Q: Which surface of the PAAR motif protein does this 80-residue minibinder cover?

The target: MTQYPHDLYVVSNTEGGTDPETGFPIPSEPTEVFHCKCRERAAGPGNIIAKESGEVVNYSSKVVMPNGTAKIPANTKIIIKNGDEVILSGDVIRFSDAPQLHCRLWV

The starting binder: DLEMIRRNVIRLREKVKALGIDSQPVRNLIIALDKLLAKTERAMERARRAGREDEAEVVKLLNELDYLESIYEYIEMQNQ

A: It covers several strands and their neighboring loops. Binder helix 1 lies against target P45, G46 and I48, while helix 3 crosses hydrophobic target residues, including V56, L101 and W106, and the basic R41, K62, R94 and R104. All structures and binding effects here are predictions rather than measurements, and may be mistaken.

Q: What does the first round, D66E in binder helix 3, do?

A: The predicted effect is strongly positive, and this becomes the parent sequence, the base for further substitutions. Like aspartate, glutamate pairs with target R104 and touches W106, but it also reaches target I49 and forms a salt bridge with R94. Its extra methylene probably lets it combine packing with charge pairing. Binder L62 and I71 also gain contacts with target I49 and L101, respectively.

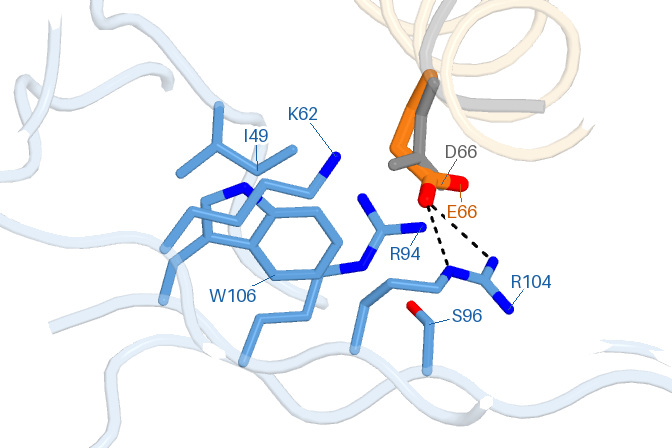
D66E, with the old side chain gray, the new one orange, and target residues including I49, R94, R104 and W106 blue. Only one of the repeated predictions is pictured each time, with dashes for its possible hydrogen bonds; the description keeps to bonds found in a majority of the models.

Q: What about D1I with I71K?

A: The predicted effect is negative, so the parent sequence stays. I1 rests on target V56, which D1 only grazes, but K71 loses the contact with target L101. Giving up that hydrophobic pairing may outweigh the gain.

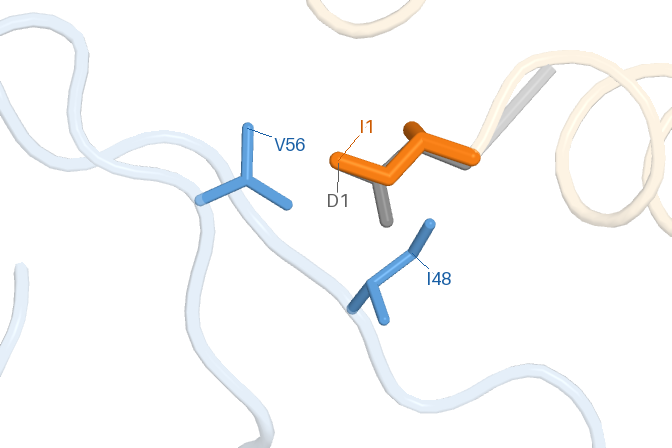
D1I beside target I48 and V56.

Q: And E73K with E76S, in helix 3?

A: This round is strongly negative in the prediction. In the parent sequence, E73 pairs with target K62 and hydrogen-bonds to H102, while E76 pairs with target R41. The variant cannot be placed reliably, but removing two acids and adding a lysine plausibly suits this basic patch poorly.

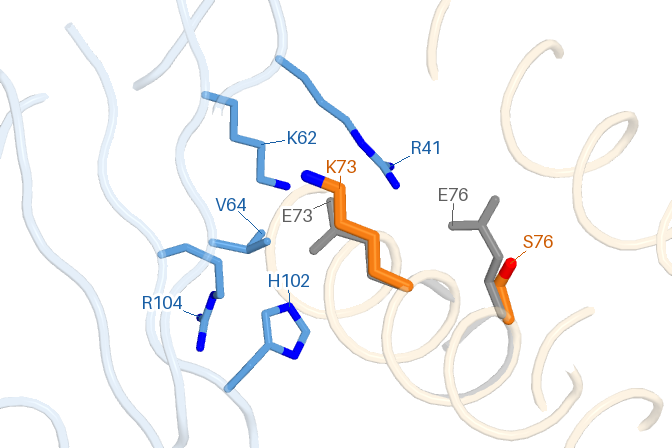
E73K and E76S laid onto the parent's pose, near target R41, K62 and H102.

Q: How do D1M and S70A fare?

A: Their predicted effect is positive, and both are carried forward. At the binder's tip, M1 settles against target V56, which D1 hardly reaches. A70 lies against target R104 as serine does, and alanine generally favors a helix. Either substitution could be responsible.

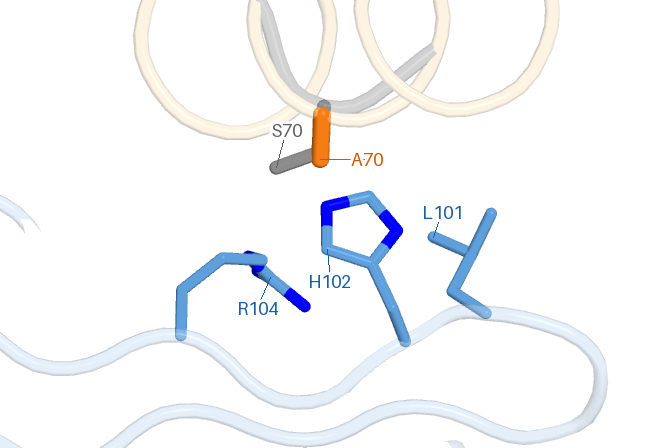
S70A near target L101, H102 and R104.

Q: What happens with N8F and E66W?

A: A large negative effect is predicted, with no dependable binding arrangement. Binder N8, in helix 1, normally hydrogen-bonds to the backbone of target G46, and E66 pairs with target R104. Phenylalanine cannot supply that bond, nor tryptophan that charge, and both may crowd the interface.

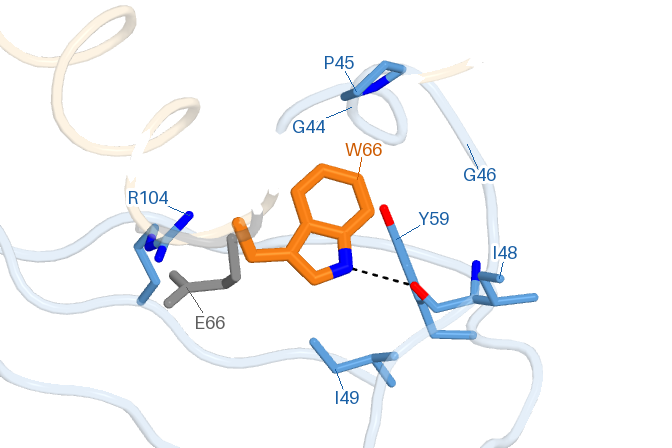
E66W with target I48, I49, Y59 and R104.

Q: And E55R, in binder helix 3?

A: The predicted effect is neutral, and it is not kept. R55 hydrogen-bonds to the backbone of target G54, where glutamate has no lasting contact. A bond at the rim may gain little over contact with water.

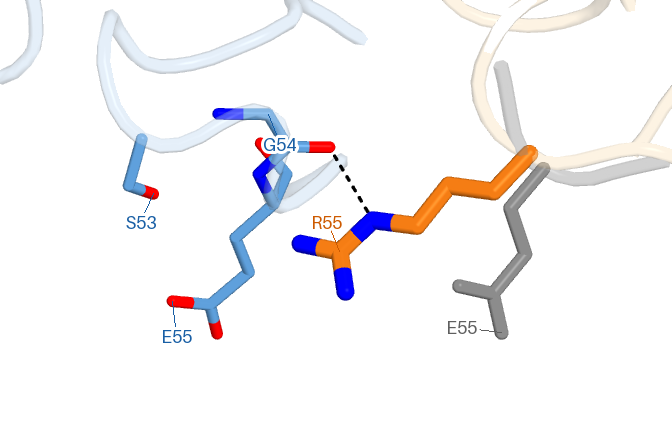
Binder E55R beside target S53, G54 and E55.

Q: What do N8H and E76W do?

A: The prediction is negative. H8 loses the hydrogen bond to target G46, and W76 trades the salt bridge with target R41 for a glancing touch on R39. Binder R11 gains a bond to the backbone of target P45, and binder V59 meets target A50, apparently without compensating.

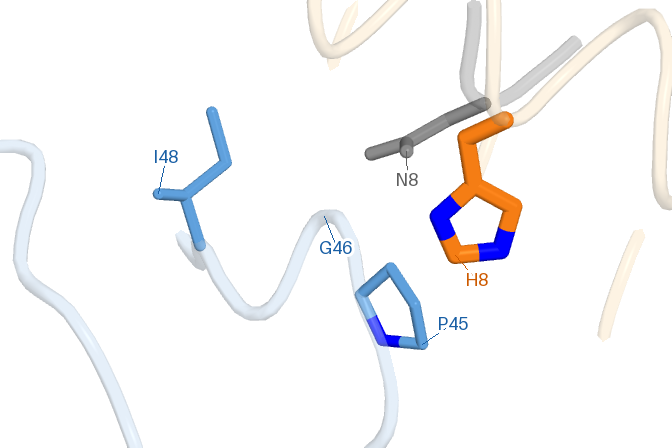
N8H near target P45, G46 and I48.

Q: How about M4N with E66L?

A: Together they have a strongly negative predicted effect. M4 in helix 1 covers target G46 and I48, whereas N4 retains only I48. L66 still touches target I49, and its backbone hydrogen-bonds to R104, but the salt bridge is gone, a likely contributor.

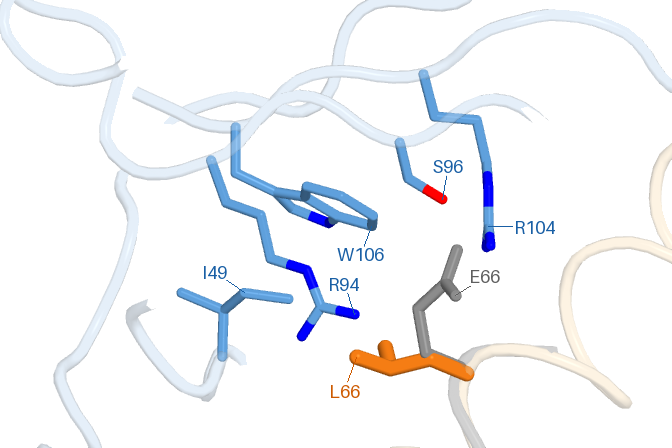
E66L among target I49, R94, R104 and W106.

Q: And E66K with E69D?

A: The effect is predicted to be strongly negative. K66 hydrogen-bonds to target Y59 and the I48 backbone, and D69 forms a salt bridge with target K62, which E69 only brushes. However, position 66 loses its contact with target W106 and its pairing with R104. A positive charge near the target's arginines probably costs more than the new bonds return.

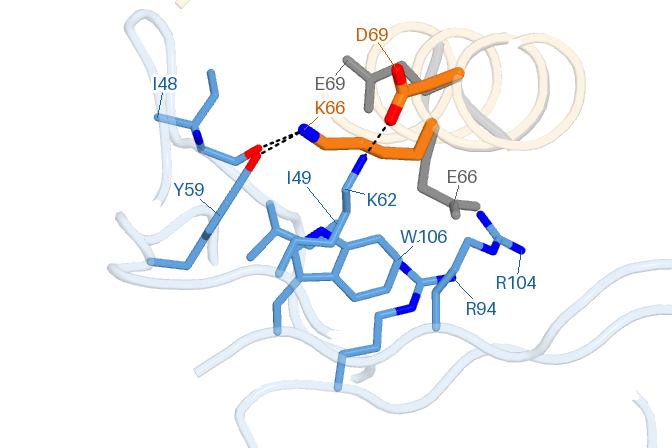
E66K and E69D with target I48, Y59, K62 and R104.

Q: What comes of E66L with E69R?

A: The predicted effect is negative by a wide margin, and the variant's placement is uncertain. Leucine removes the acid that pairs with target R104, while arginine replaces an acid near target K62, so poorer charge matching is a reasonable inference.

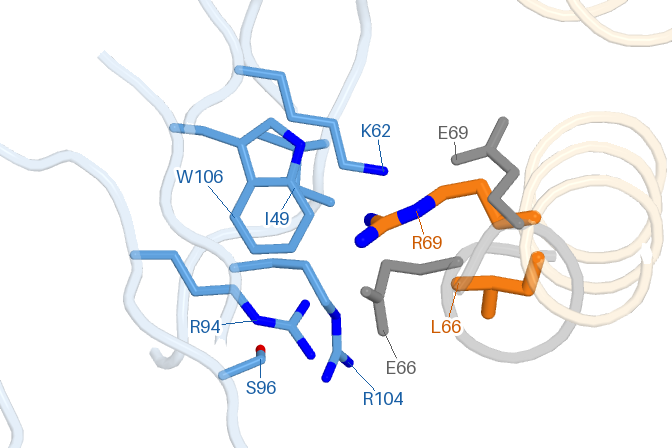
E66L and E69R laid onto the parent's pose, near target K62, R94 and R104.

Q: And E66I with A70L?

A: This pair has a negative predicted effect. I66 preserves packing against target I49 and W106, but not the R104 salt bridge. L70 reaches beyond target R104 to L101 and H102, while binder I71 loses its hold on target L101. Added hydrophobic bulk seems not to make up for these losses.

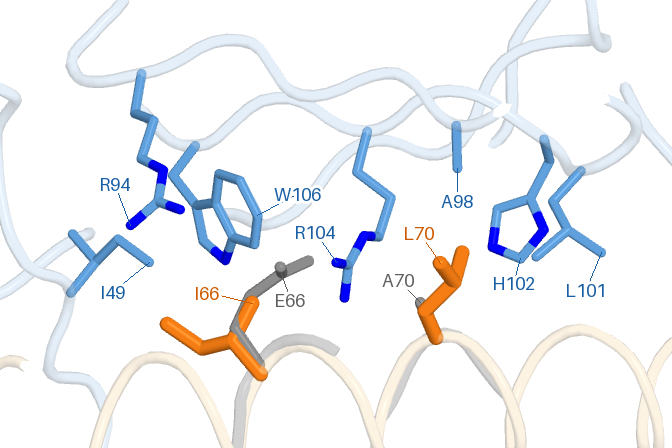
E66I and A70L with target I49, L101, H102, R104 and W106.

Q: What does E73V do alone?

A: Its predicted effect is negative. Valine sits against target H102 but gives up the hydrogen bond to it and the salt bridge with target K62. As a lone substitution, it suggests that these polar interactions matter, although valine also suits helices less well.

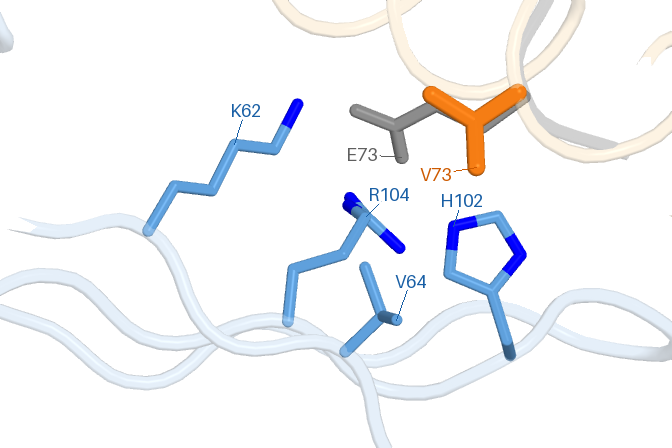
E73V near target K62, V64 and H102.

Q: How about Y74F with E76D?

A: The prediction is essentially neutral, so the parent sequence stands. Either ring at binder position 74 leans on target L101. The shorter D76 loses the salt bridge with target R41, suggesting that this particular pairing is dispensable.

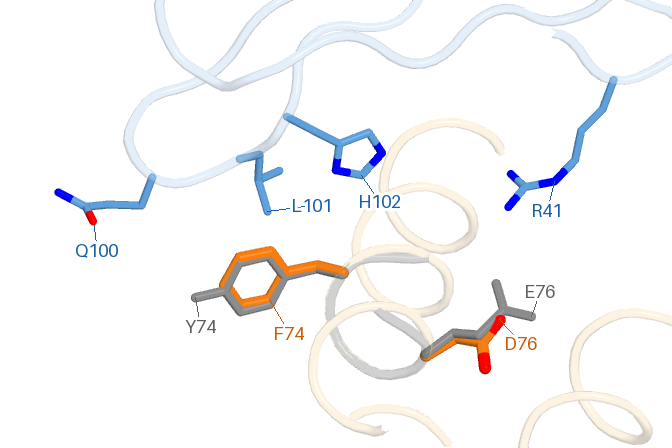
Y74F and E76D near target R41 and L101.

Q: And N8Q with E73T?

A: A strongly negative effect is predicted. Q8 still touches target G46 but loses the backbone hydrogen bond, perhaps because it is too long. T73 rests on target H102 without bonding to it or pairing with K62. The two losses may add up.

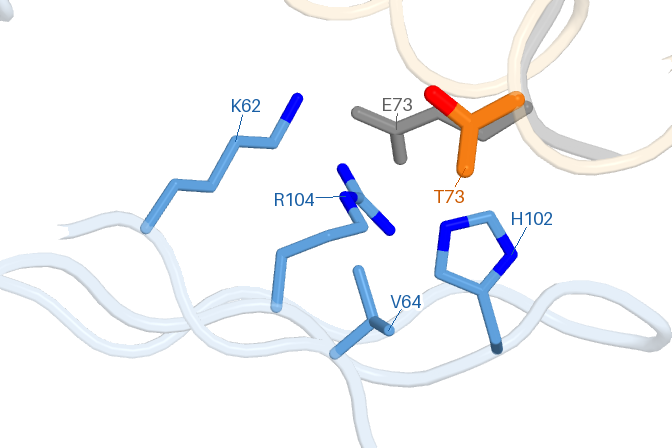
E73T beside target K62, V64 and H102.

Q: What happens with Y74R and E76Y?

A: The predicted effect is positive, and both join the parent sequence. R74 keeps the contact with target L101 and adds a hydrogen bond to the Q100 backbone, a dual role that suits arginine's long stem and polar tip. Y76 has no persistent target contact, but binder E73 takes over the salt bridge with target R41. Neither substitution can be credited alone.

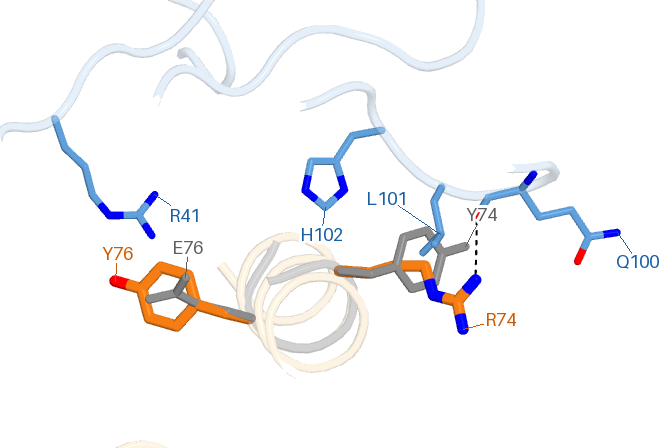
Y74R and E76Y with target R41, Q100 and L101.

Q: And L62M with Q80L?

A: This round comes out negative in the prediction. Binder M62 meets the same target residues as leucine, I48, I49, A50 and V56, and the binder's terminal residue touches target M1 either way. Binder E66 loses its contact with target I49, but otherwise the contacts explain little.

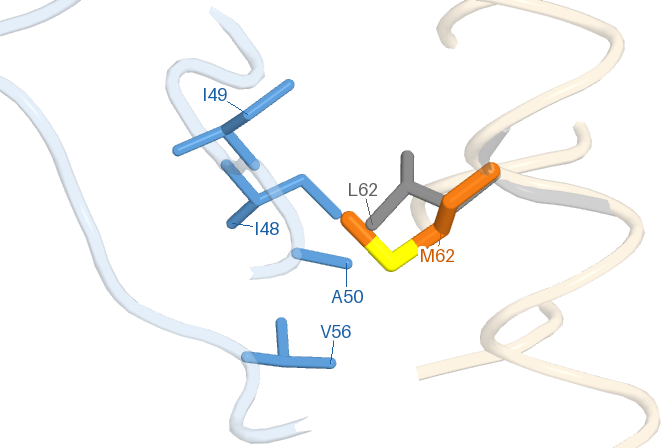
L62M against target I48, I49, A50 and V56.

Q: What about E66F with I71M?

A: Their predicted effect is strongly negative. M71 keeps the contact with target L101. F66 lies against target I48 and I49 but loses W106 and the R104 salt bridge, the likelier cause. A new contact between binder V59 and target A50 does not rescue it.

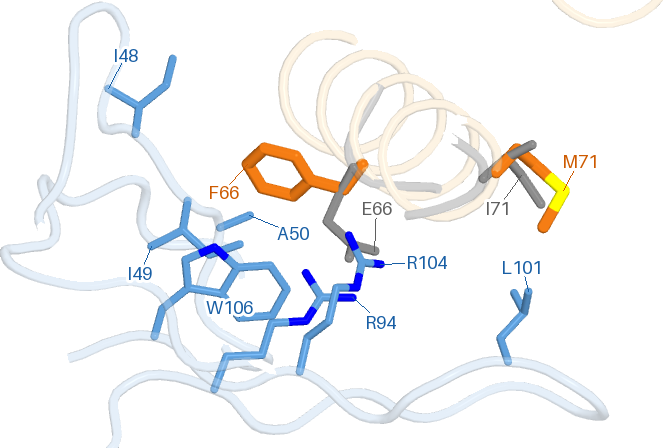
E66F and I71M with target I48, I49, L101 and R104.

Q: How do I5L and E66Q fare?

A: The prediction shows a large negative effect. Binder position 5 loses only a faint touch on target I48. Q66 keeps target I49 and bonds to the I48 backbone, but loses W106 and the R104 salt bridge, while binder E73 parts from target R41. Glutamine is close to glutamate in size, which points to the importance of charge.

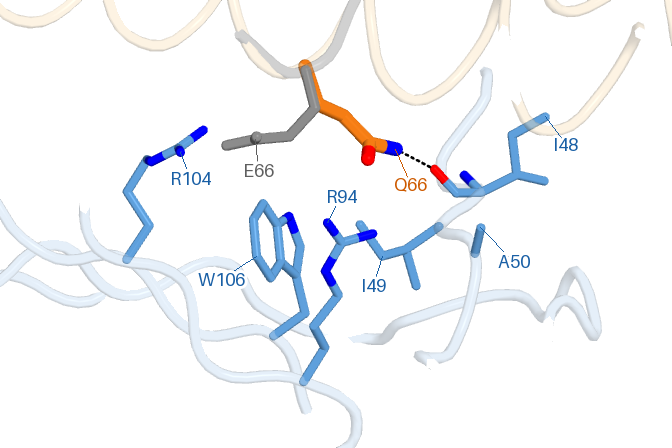
E66Q among target I48, I49, R104 and W106.

Q: And N8D with R11P, in helix 1?

A: The predicted effect is strongly negative, and no trustworthy placement emerges. In the parent sequence, N8 bonds to target G46 and R11 rests on target P45. Aspartate lacks asparagine's hydrogen-bond donor, and proline may disrupt the helix.

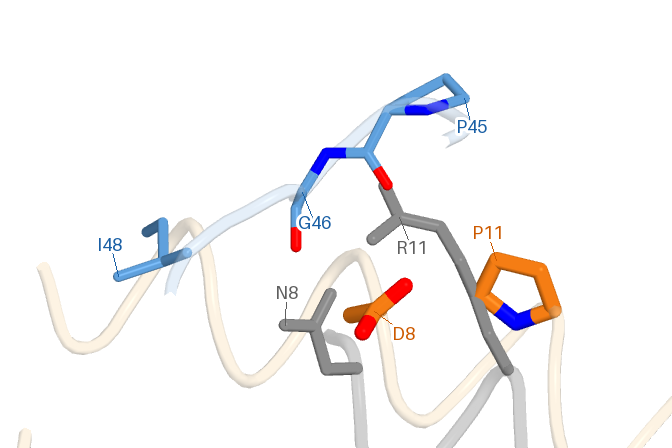
N8D and R11P near target P45, G46 and I48.

Q: Which design is best overall?

A: The one carrying D1M, D66E, S70A, Y74R and E76Y. It is predicted to be far better than the start, with a confidently modelled interface.

Its sequence: MLEMIRRNVIRLREKVKALGIDSQPVRNLIIALDKLLAKTERAMERARRAGREDEAEVVKLLNELEYLEAIYERIYMQNQ

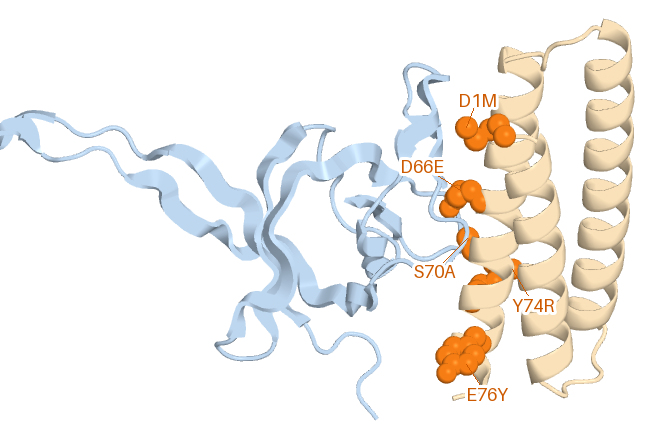
The final complex, with the target pale blue, the binder pale orange, and side chains that differ from the start as orange spheres.

Q: What does this target want from a binder?

A: The predictions favor well-placed acids surrounded by hydrophobic packing. Glutamate at binder position 66 stands out, pairing with target R104 while touching I49 and W106. Every variant replacing it fares worse, though each carries a second substitution. Binder E73 serves target R41, K62 and H102, and binder N8 bonds to the backbone of target G46.

Around these, the favored design sets binder M1, M4 and L62 on the patch around target I48 and V56, keeps a small A70 against target R104, and places Y67, I71 and R74 on target L101. Binder positions 55 and 76 look more tolerant. The predictions argue against neutral or basic residues at 66 and 73 and, less directly, against replacing N8, putting lysine at 71 or introducing proline into helix 1.